# A minibinder against a muconolactone isomerase domain

The binder covers a surface where helices, strands and loops meet on a muconolactone isomerase domain-containing protein from Actinocatenispora. Leucines, methionines and phenylalanines form a nonpolar patch there, with arginines and other polar residues nearby.

Target sequence: MRMMLRFEVDTEAGNELLRSGEMQKGMERMLGMLKPEAAYFFPVNGCRGGFLVFDLADPSQLVTLTEPLWTMLHARIEVTPAMSLDDLTSGLSSLAAS

Starting binder, a helical design of 68 residues: SDKERKKRILHAFYLALMQTDYIGLHKEGKTNAEIVDEVLDLYGKIAEIDPEMYDQLAKEFRAFVAAQ

Computed backbone of the complex, before any changes:
């Protein structure tokens, strides 16, 4: 299932993560786990952040994905299913046929 | 490769973060020279992890700040 994950990193925690090198470790972990098809980075609520688009193969993976983001990156996150334009078009076609 | 893709994403991530930090520090009233010094210091650990990436980030960030 295609998912969008939006994150922001607490500013003070983010400064410490940068100085210690743990920011790189946390990001490498996140990228290795999620293998995102798209990644965009920008200020989120004035914090370092962005969003990632990735495939969630099983709902139990939410535990393994979200716990490190909270504990390693001190991030606040939002996760939601996301439709491509093709997915939306397909869903609308099915609705019209029903 | 997957390793090269991860490096490109990490590079884009750090540059976006450094530019975000510029906005905040500039809003606090810091000069461009002060901002460059503070941001390059804050991201200094990257020089130990991947010195080539740090050199490129420093170059790009200085150019970004100069264009503001």
């Amino acid at each position: 299932m295609r998912m969008m994950l939006r994150f922001e990193v607490d500013t003070e925690a983010g400064n410490e993560l940068l100085r210690s090198g743990e920011m790189q470790k946390g990001m490498e972990r996140m990228l290795g786990m999620l293998k995102p098809e798209a990644a965009y980075f920008f200020p989120v609520n004035g914090c370092r952040g962005g969003f990632l688009v990735f495939d969630l193969a099983d709902p139990s993976q939410l535990v393994t994905l979200t716990e490190p983001l909270w504990t390693m990156l001190h991030a606040r996150i939002e996760v939601t299913p996301a439709m491509s334009l093709d997915d939306l078009t397909s869903g609308l076609s099915s609705l019209a046929a029903s | 490769s997957d390793k090269e893709r991860k490096k490109r994403i990490l590079h884009a991530f750090y540059l976006a973060l450094m530019q975000t930090d510029y906005i905040g520090l500039h809003k606090e009233g810091k000069t461009n020279a002060e901002i460059v010094d503070e941001v390059l210091d804050l991201y200094g650990k990257i020089a130990e992890i991947d010195p080539e990436m740090y050199d490129q980030l420093a170059k790009e960030f200085r150019a970004f700040v100069a264009a503001q």

All structures and binding outcomes here are computed, and none is measured. Each trial edits the best design so far, called the reference.

## Both binder helices and their polar partners

Trial 1 makes Y14→Q + K45→I, and the variant's predicted binding falls far short of the reference. Binder Y14 hydrogen-bonds to target Q24, while binder K45 lies against target S20 and G21. The variant cannot be placed reliably, so the loss could stem from removing the ring, shortening the lysine to a branched side chain, or both.

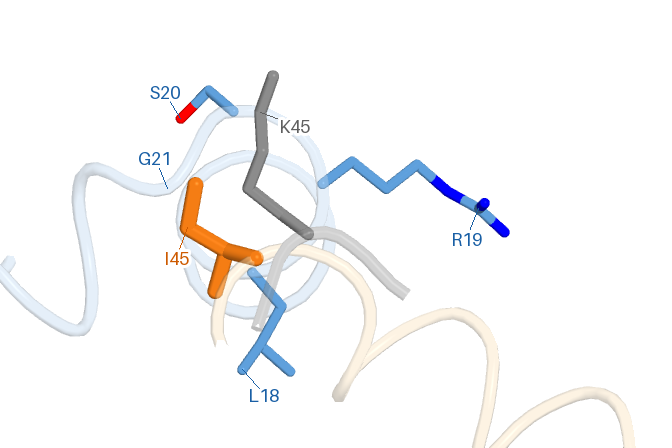
K45→I overlaid on the earlier pose near target S20 and G21, with the old side chain gray, the new one orange and target residues blue. Each close-up shows one of several predicted models, with close polar atoms joined by dashes; a bond that most other predictions lack is treated as absent in the text.

In trial 2, T20→Y + D21→Q + K45→L makes the modelled interaction much weaker. In the reference, binder T20 touches target P43, and binder D21 forms a salt bridge with target R48. Neutral glutamine cannot keep that charge pairing, a possible cause, though no dependable pose emerges.

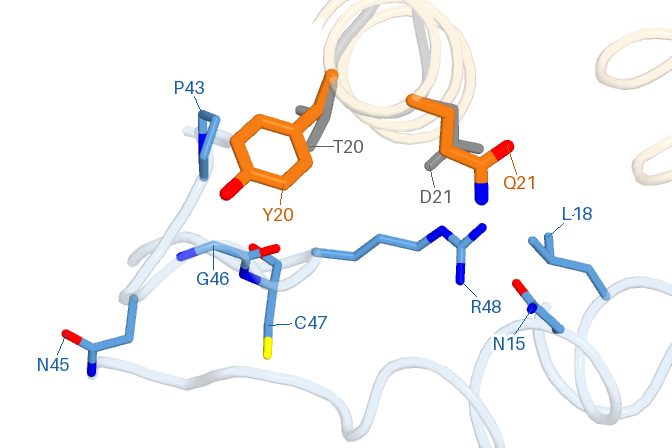
T20→Y + D21→Q overlaid on the earlier pose near target P43, C47 and R48.

Trial 3, F13→D + Y14→W + K45→Q, is predicted to be strongly affinity-reducing. Binder F13 sits among target M23, M27 and F41, where burying a charged aspartate would probably be costly. The variant's placement is uncertain, and the other edits may contribute.

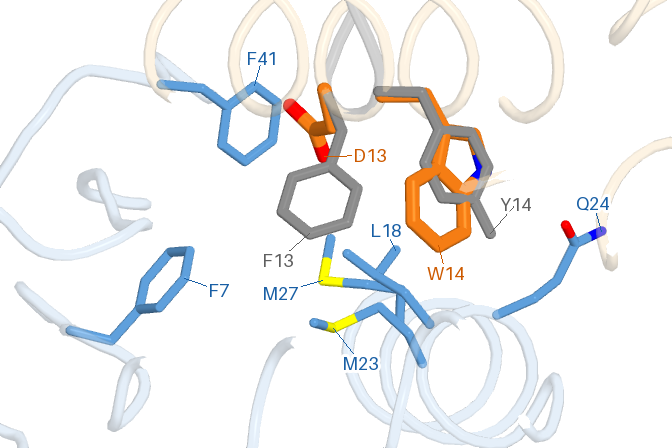
F13→D + Y14→W overlaid on the earlier pose among target M23, Q24, M27 and F41.

Trial 4 introduces R5→P + L42→V, giving what is expected to be a far poorer binder. Binder R5 hydrogen-bonds to the backbone of target P36, and binder L42 rests on target N15, L18 and R19. Proline may disturb helix 1 and valine may lack reach, but there is no reliable pose to check.

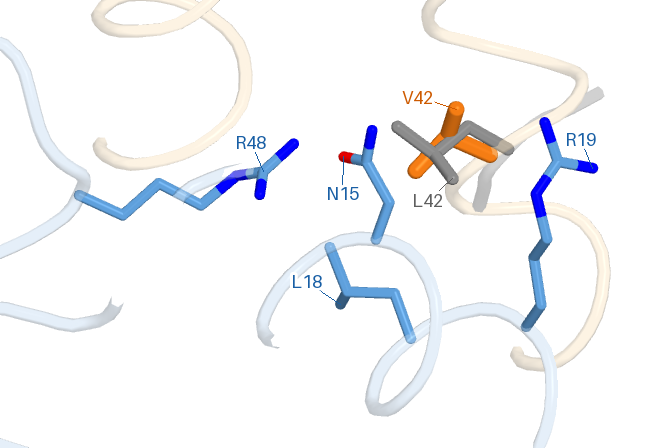
L42→V beside target N15, L18 and R19.

## Helix 1 and its surroundings

For trial 5, I9→R + L17→E, computed affinity holds steady. Binder position 9 keeps target L31 but trades F41 for P36 and A39, hydrogen-bonding to the P36 backbone. Binder E17 stays against target R48 and adds a hydrogen bond to the backbone of target G49. The new polar contacts may offset lost nonpolar packing. The starting design remains the reference.

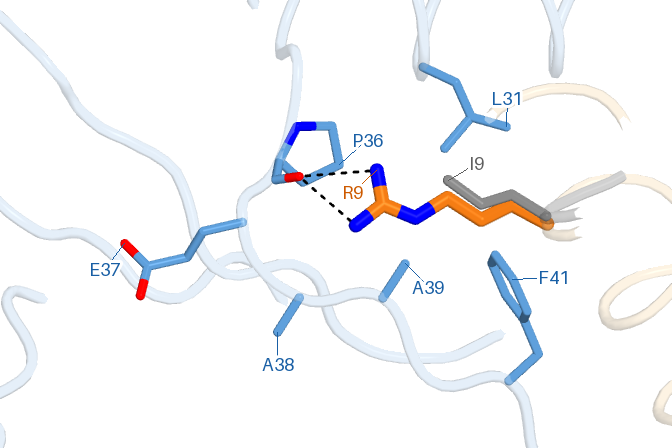
I9→R near target L31, P36, A39 and F41.

In trial 6, the K6→I + H11→F form is predicted to perform better than the reference. Binder K6 has no lasting target contact, whereas I6 meets target L31, plausibly extending the nonpolar interface. Position 11 has no steady contact before or after. Elsewhere, binder Y14 gains target L18 and binder A16 loses target F41. Neither edit is tested alone, and both are carried forward.

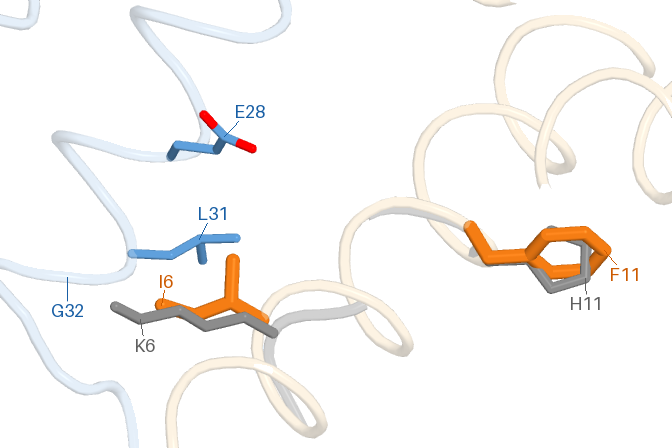
K6→I + H11→F with target E28, L31 and G32.

Trial 7 makes F13→L + D21→E + K45→Y, whose modelled binding greatly underperforms the new reference. The edits shrink the side chain facing target M23, M27 and F41, lengthen the acid paired with target R48, and put a ring beside target R19, S20 and G21. Any could spoil the fit, and the binding geometry is unresolved.

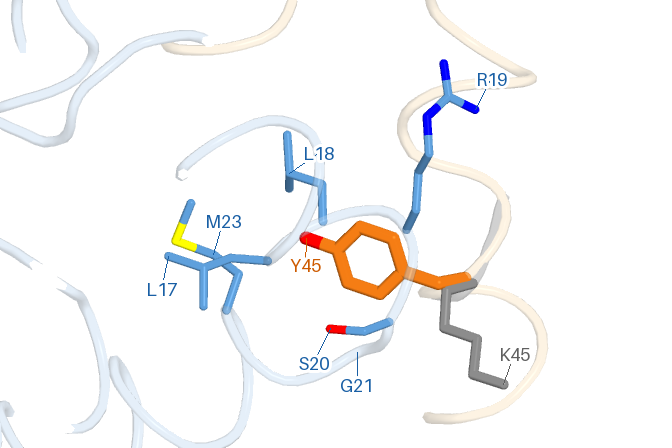
K45→Y overlaid on the earlier pose near target R19, S20 and G21.

In trial 8, L17→A + K27→N + E28→Q makes the predicted interaction much stronger. Binder A17 still touches target R48, while binder positions 27 and 28 make no stable contact in either form. Binder A12 and A16 now reach target F41, and binder Y43 hydrogen-bonds to target R48. The smaller alanine may let the helices settle closer, although the other edits could help indirectly. All three enter the reference.

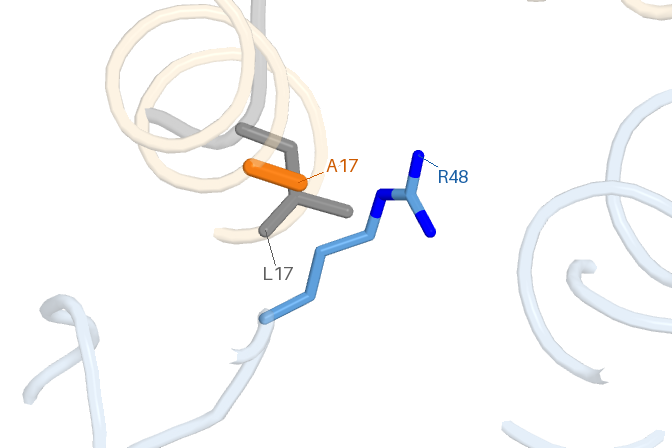
L17→A beside target R48.

## Around target L18, Q24 and R48

Trial 9, L10→Y + L42→K, is computed to be strongly affinity-reducing. Binder L10 lies against target Q24 and M27, where tyrosine may be too bulky. Lysine at binder position 42 would bring positive charge near target R19. Without a trustworthy pose, both explanations stay tentative.

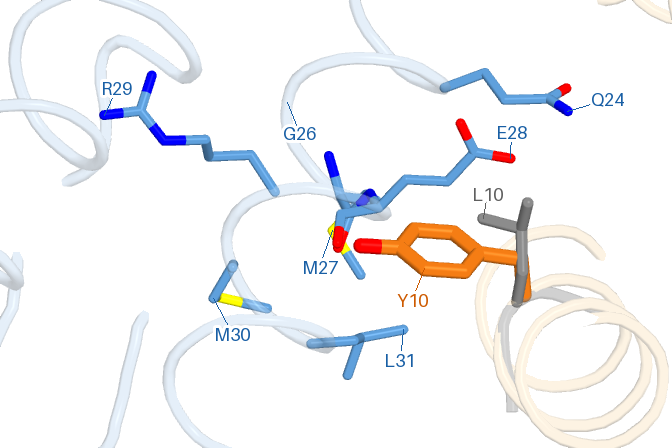
L10→Y overlaid on the earlier pose near target Q24, M27 and E28.

Trial 10 introduces D21→E + Y43→L, predicted to give a far poorer binder. Binder E21 preserves the salt bridge to target R48. Binder L43, however, loses the tyrosine's hydrogen bond to that arginine and only grazes target L18. This suggests that Y43 matters, though the longer acid may also carry a cost.

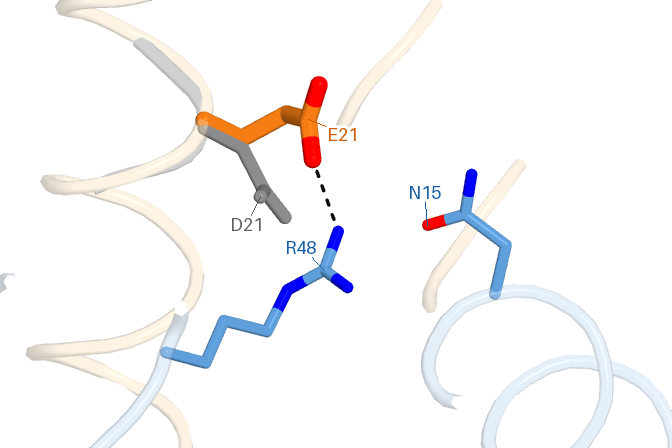
D21→E near target N15 and R48.

For trial 11, A17→Y + L42→W + I49→S, modelled affinity declines sharply. Binder Y17 adds hydrogen bonds to the backbone of target F42 and G49, binder S49 hydrogen-bonds to target Q24 in place of packing, and binder D2 pairs with target K35. Yet binder W42 loses target L18, binder A12 and A16 lose target F41, and binder F13 loses target F7. The polar gains apparently cannot repay the lost packing.

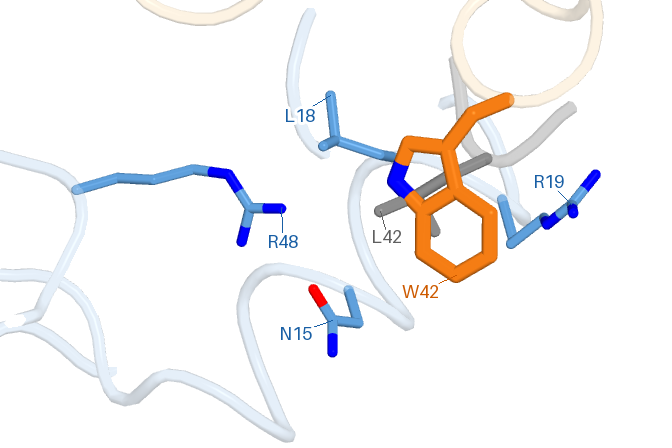
L42→W beside target N15, L18 and R19.

In trial 12, the Y14→F + A17→D + L42→M form is expected to perform far worse than the reference. Binder F14 still touches target L18 and Q24 but, lacking a hydroxyl, loses its hydrogen bonds to Q24. Binder D17 and M42 keep their predecessors' partners. The missing hydroxyl is a plausible cause, as is crowding a charge into position 17.

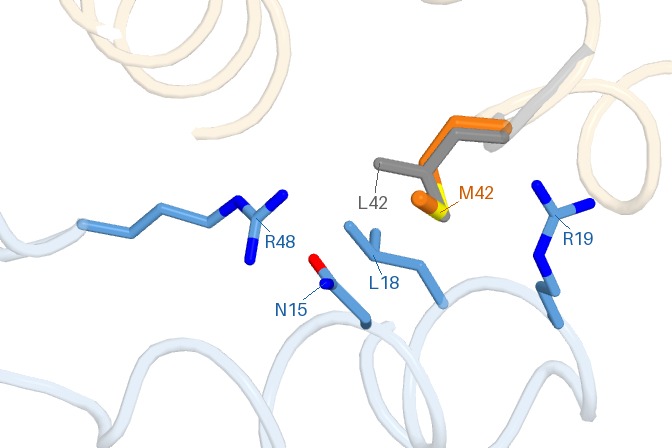
L42→M beside target N15, L18 and R19.

Trial 13 makes L42→Q + K45→D, and predicted binding falls far below the reference. Both original side chains lay hydrocarbon against the target around R19. A polar amide and a short acid may cover that surface poorly, but the variant has no credible pose to confirm it.

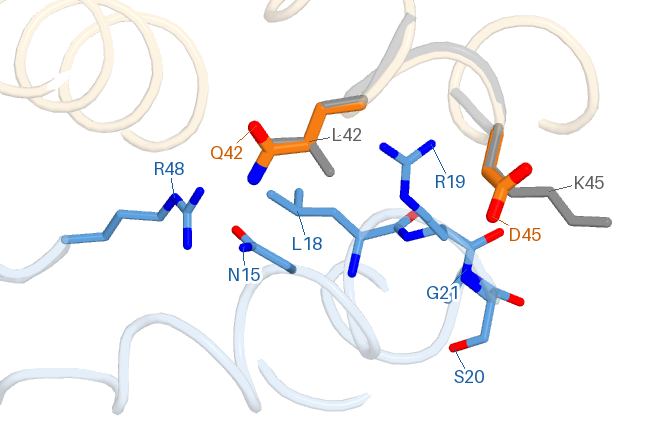
L42→Q + K45→D overlaid on the earlier pose near target L18, R19, S20 and G21.

In trial 14, F13→I + I49→F makes the computed interaction much weaker. Binder I13 keeps target M27 and F41 but no longer reaches F7 or M23. Binder F49 spreads from target Q24 onto G21 and K25, and binder L10 shifts from target Q24 to L31. These additions seem unable to compensate for an underfilled nonpolar pocket.

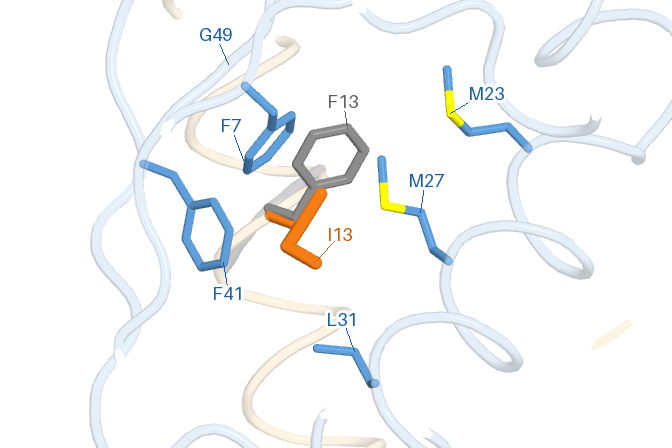
F13→I among target F7, M23, M27 and F41.

## Helix 3 and the interface rim

Trial 15, R62→K + A66→E, is predicted to be affinity-neutral. Both positions lie on binder helix 3, with no persistent target contact before or after, which fits the result. The reference is unchanged.

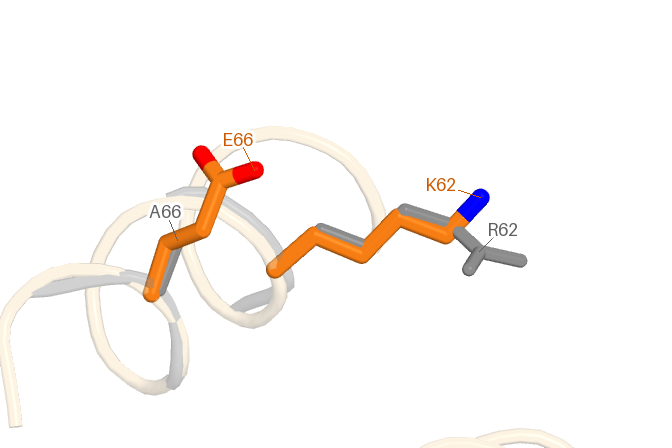
R62→K + A66→E, with no target residue close enough to draw.

Trial 16 introduces R5→V + I49→V, giving a binder expected to be on par with the reference. Binder V5 gives up the hydrogen bond to target P36, and binder V49 only brushes target Q24. Those contacts appear dispensable, but the edits are not kept.

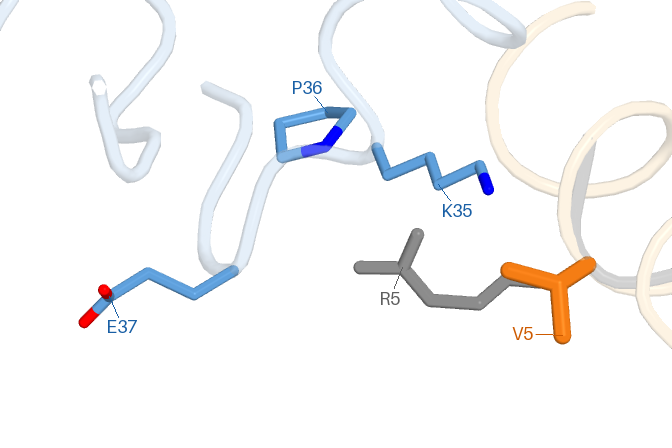
R5→V near target K35, P36 and E37.

## The whole interface

The best design carries K6→I + H11→F + L17→A + K27→N + E28→Q. It is predicted to bind far better than the start, with a confidently modelled interface.

Final sequence: SDKERIKRILFAFYLAAMQTDYIGLHNQGKTNAEIVDEVLDLYGKIAEIDPEMYDQLAKEFRAFVAAQ

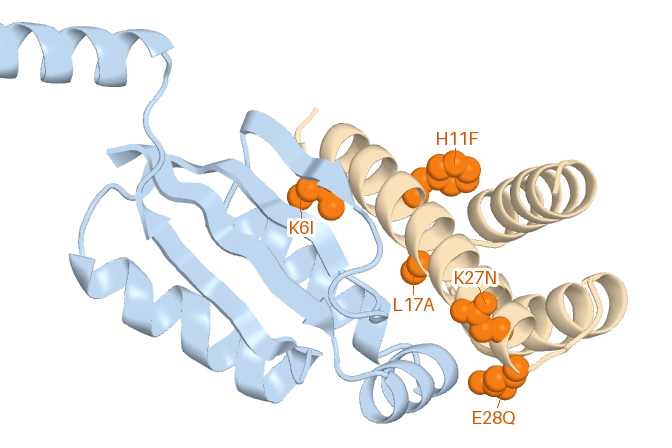
The final complex, with the target pale blue, the binder pale orange and side chains that differ from the start as orange spheres.

The predictions favor a nonpolar face on binder helix 1: aromatic F13 against target F7, M23, M27 and F41, aliphatic I6, I9 and L10 along target M27 and L31, and small alanines at 12, 16 and 17. They also favor binder Y14 hydrogen-bonding to target Q24, binder D21 and Y43 holding target R48, and binder L42 and K45 covering the target around R19. Because edits come in groups, these individual roles are inferred.

Binder positions 5, 62 and 66 tolerate the edits tried, as does 49 with valine, and R9 is tolerated alongside E17. The predictions argue against replacing F13, D21, L42 or K45, removing the hydroxyl of Y14 or Y43, or adding hydrogen bonds at the expense of central nonpolar packing.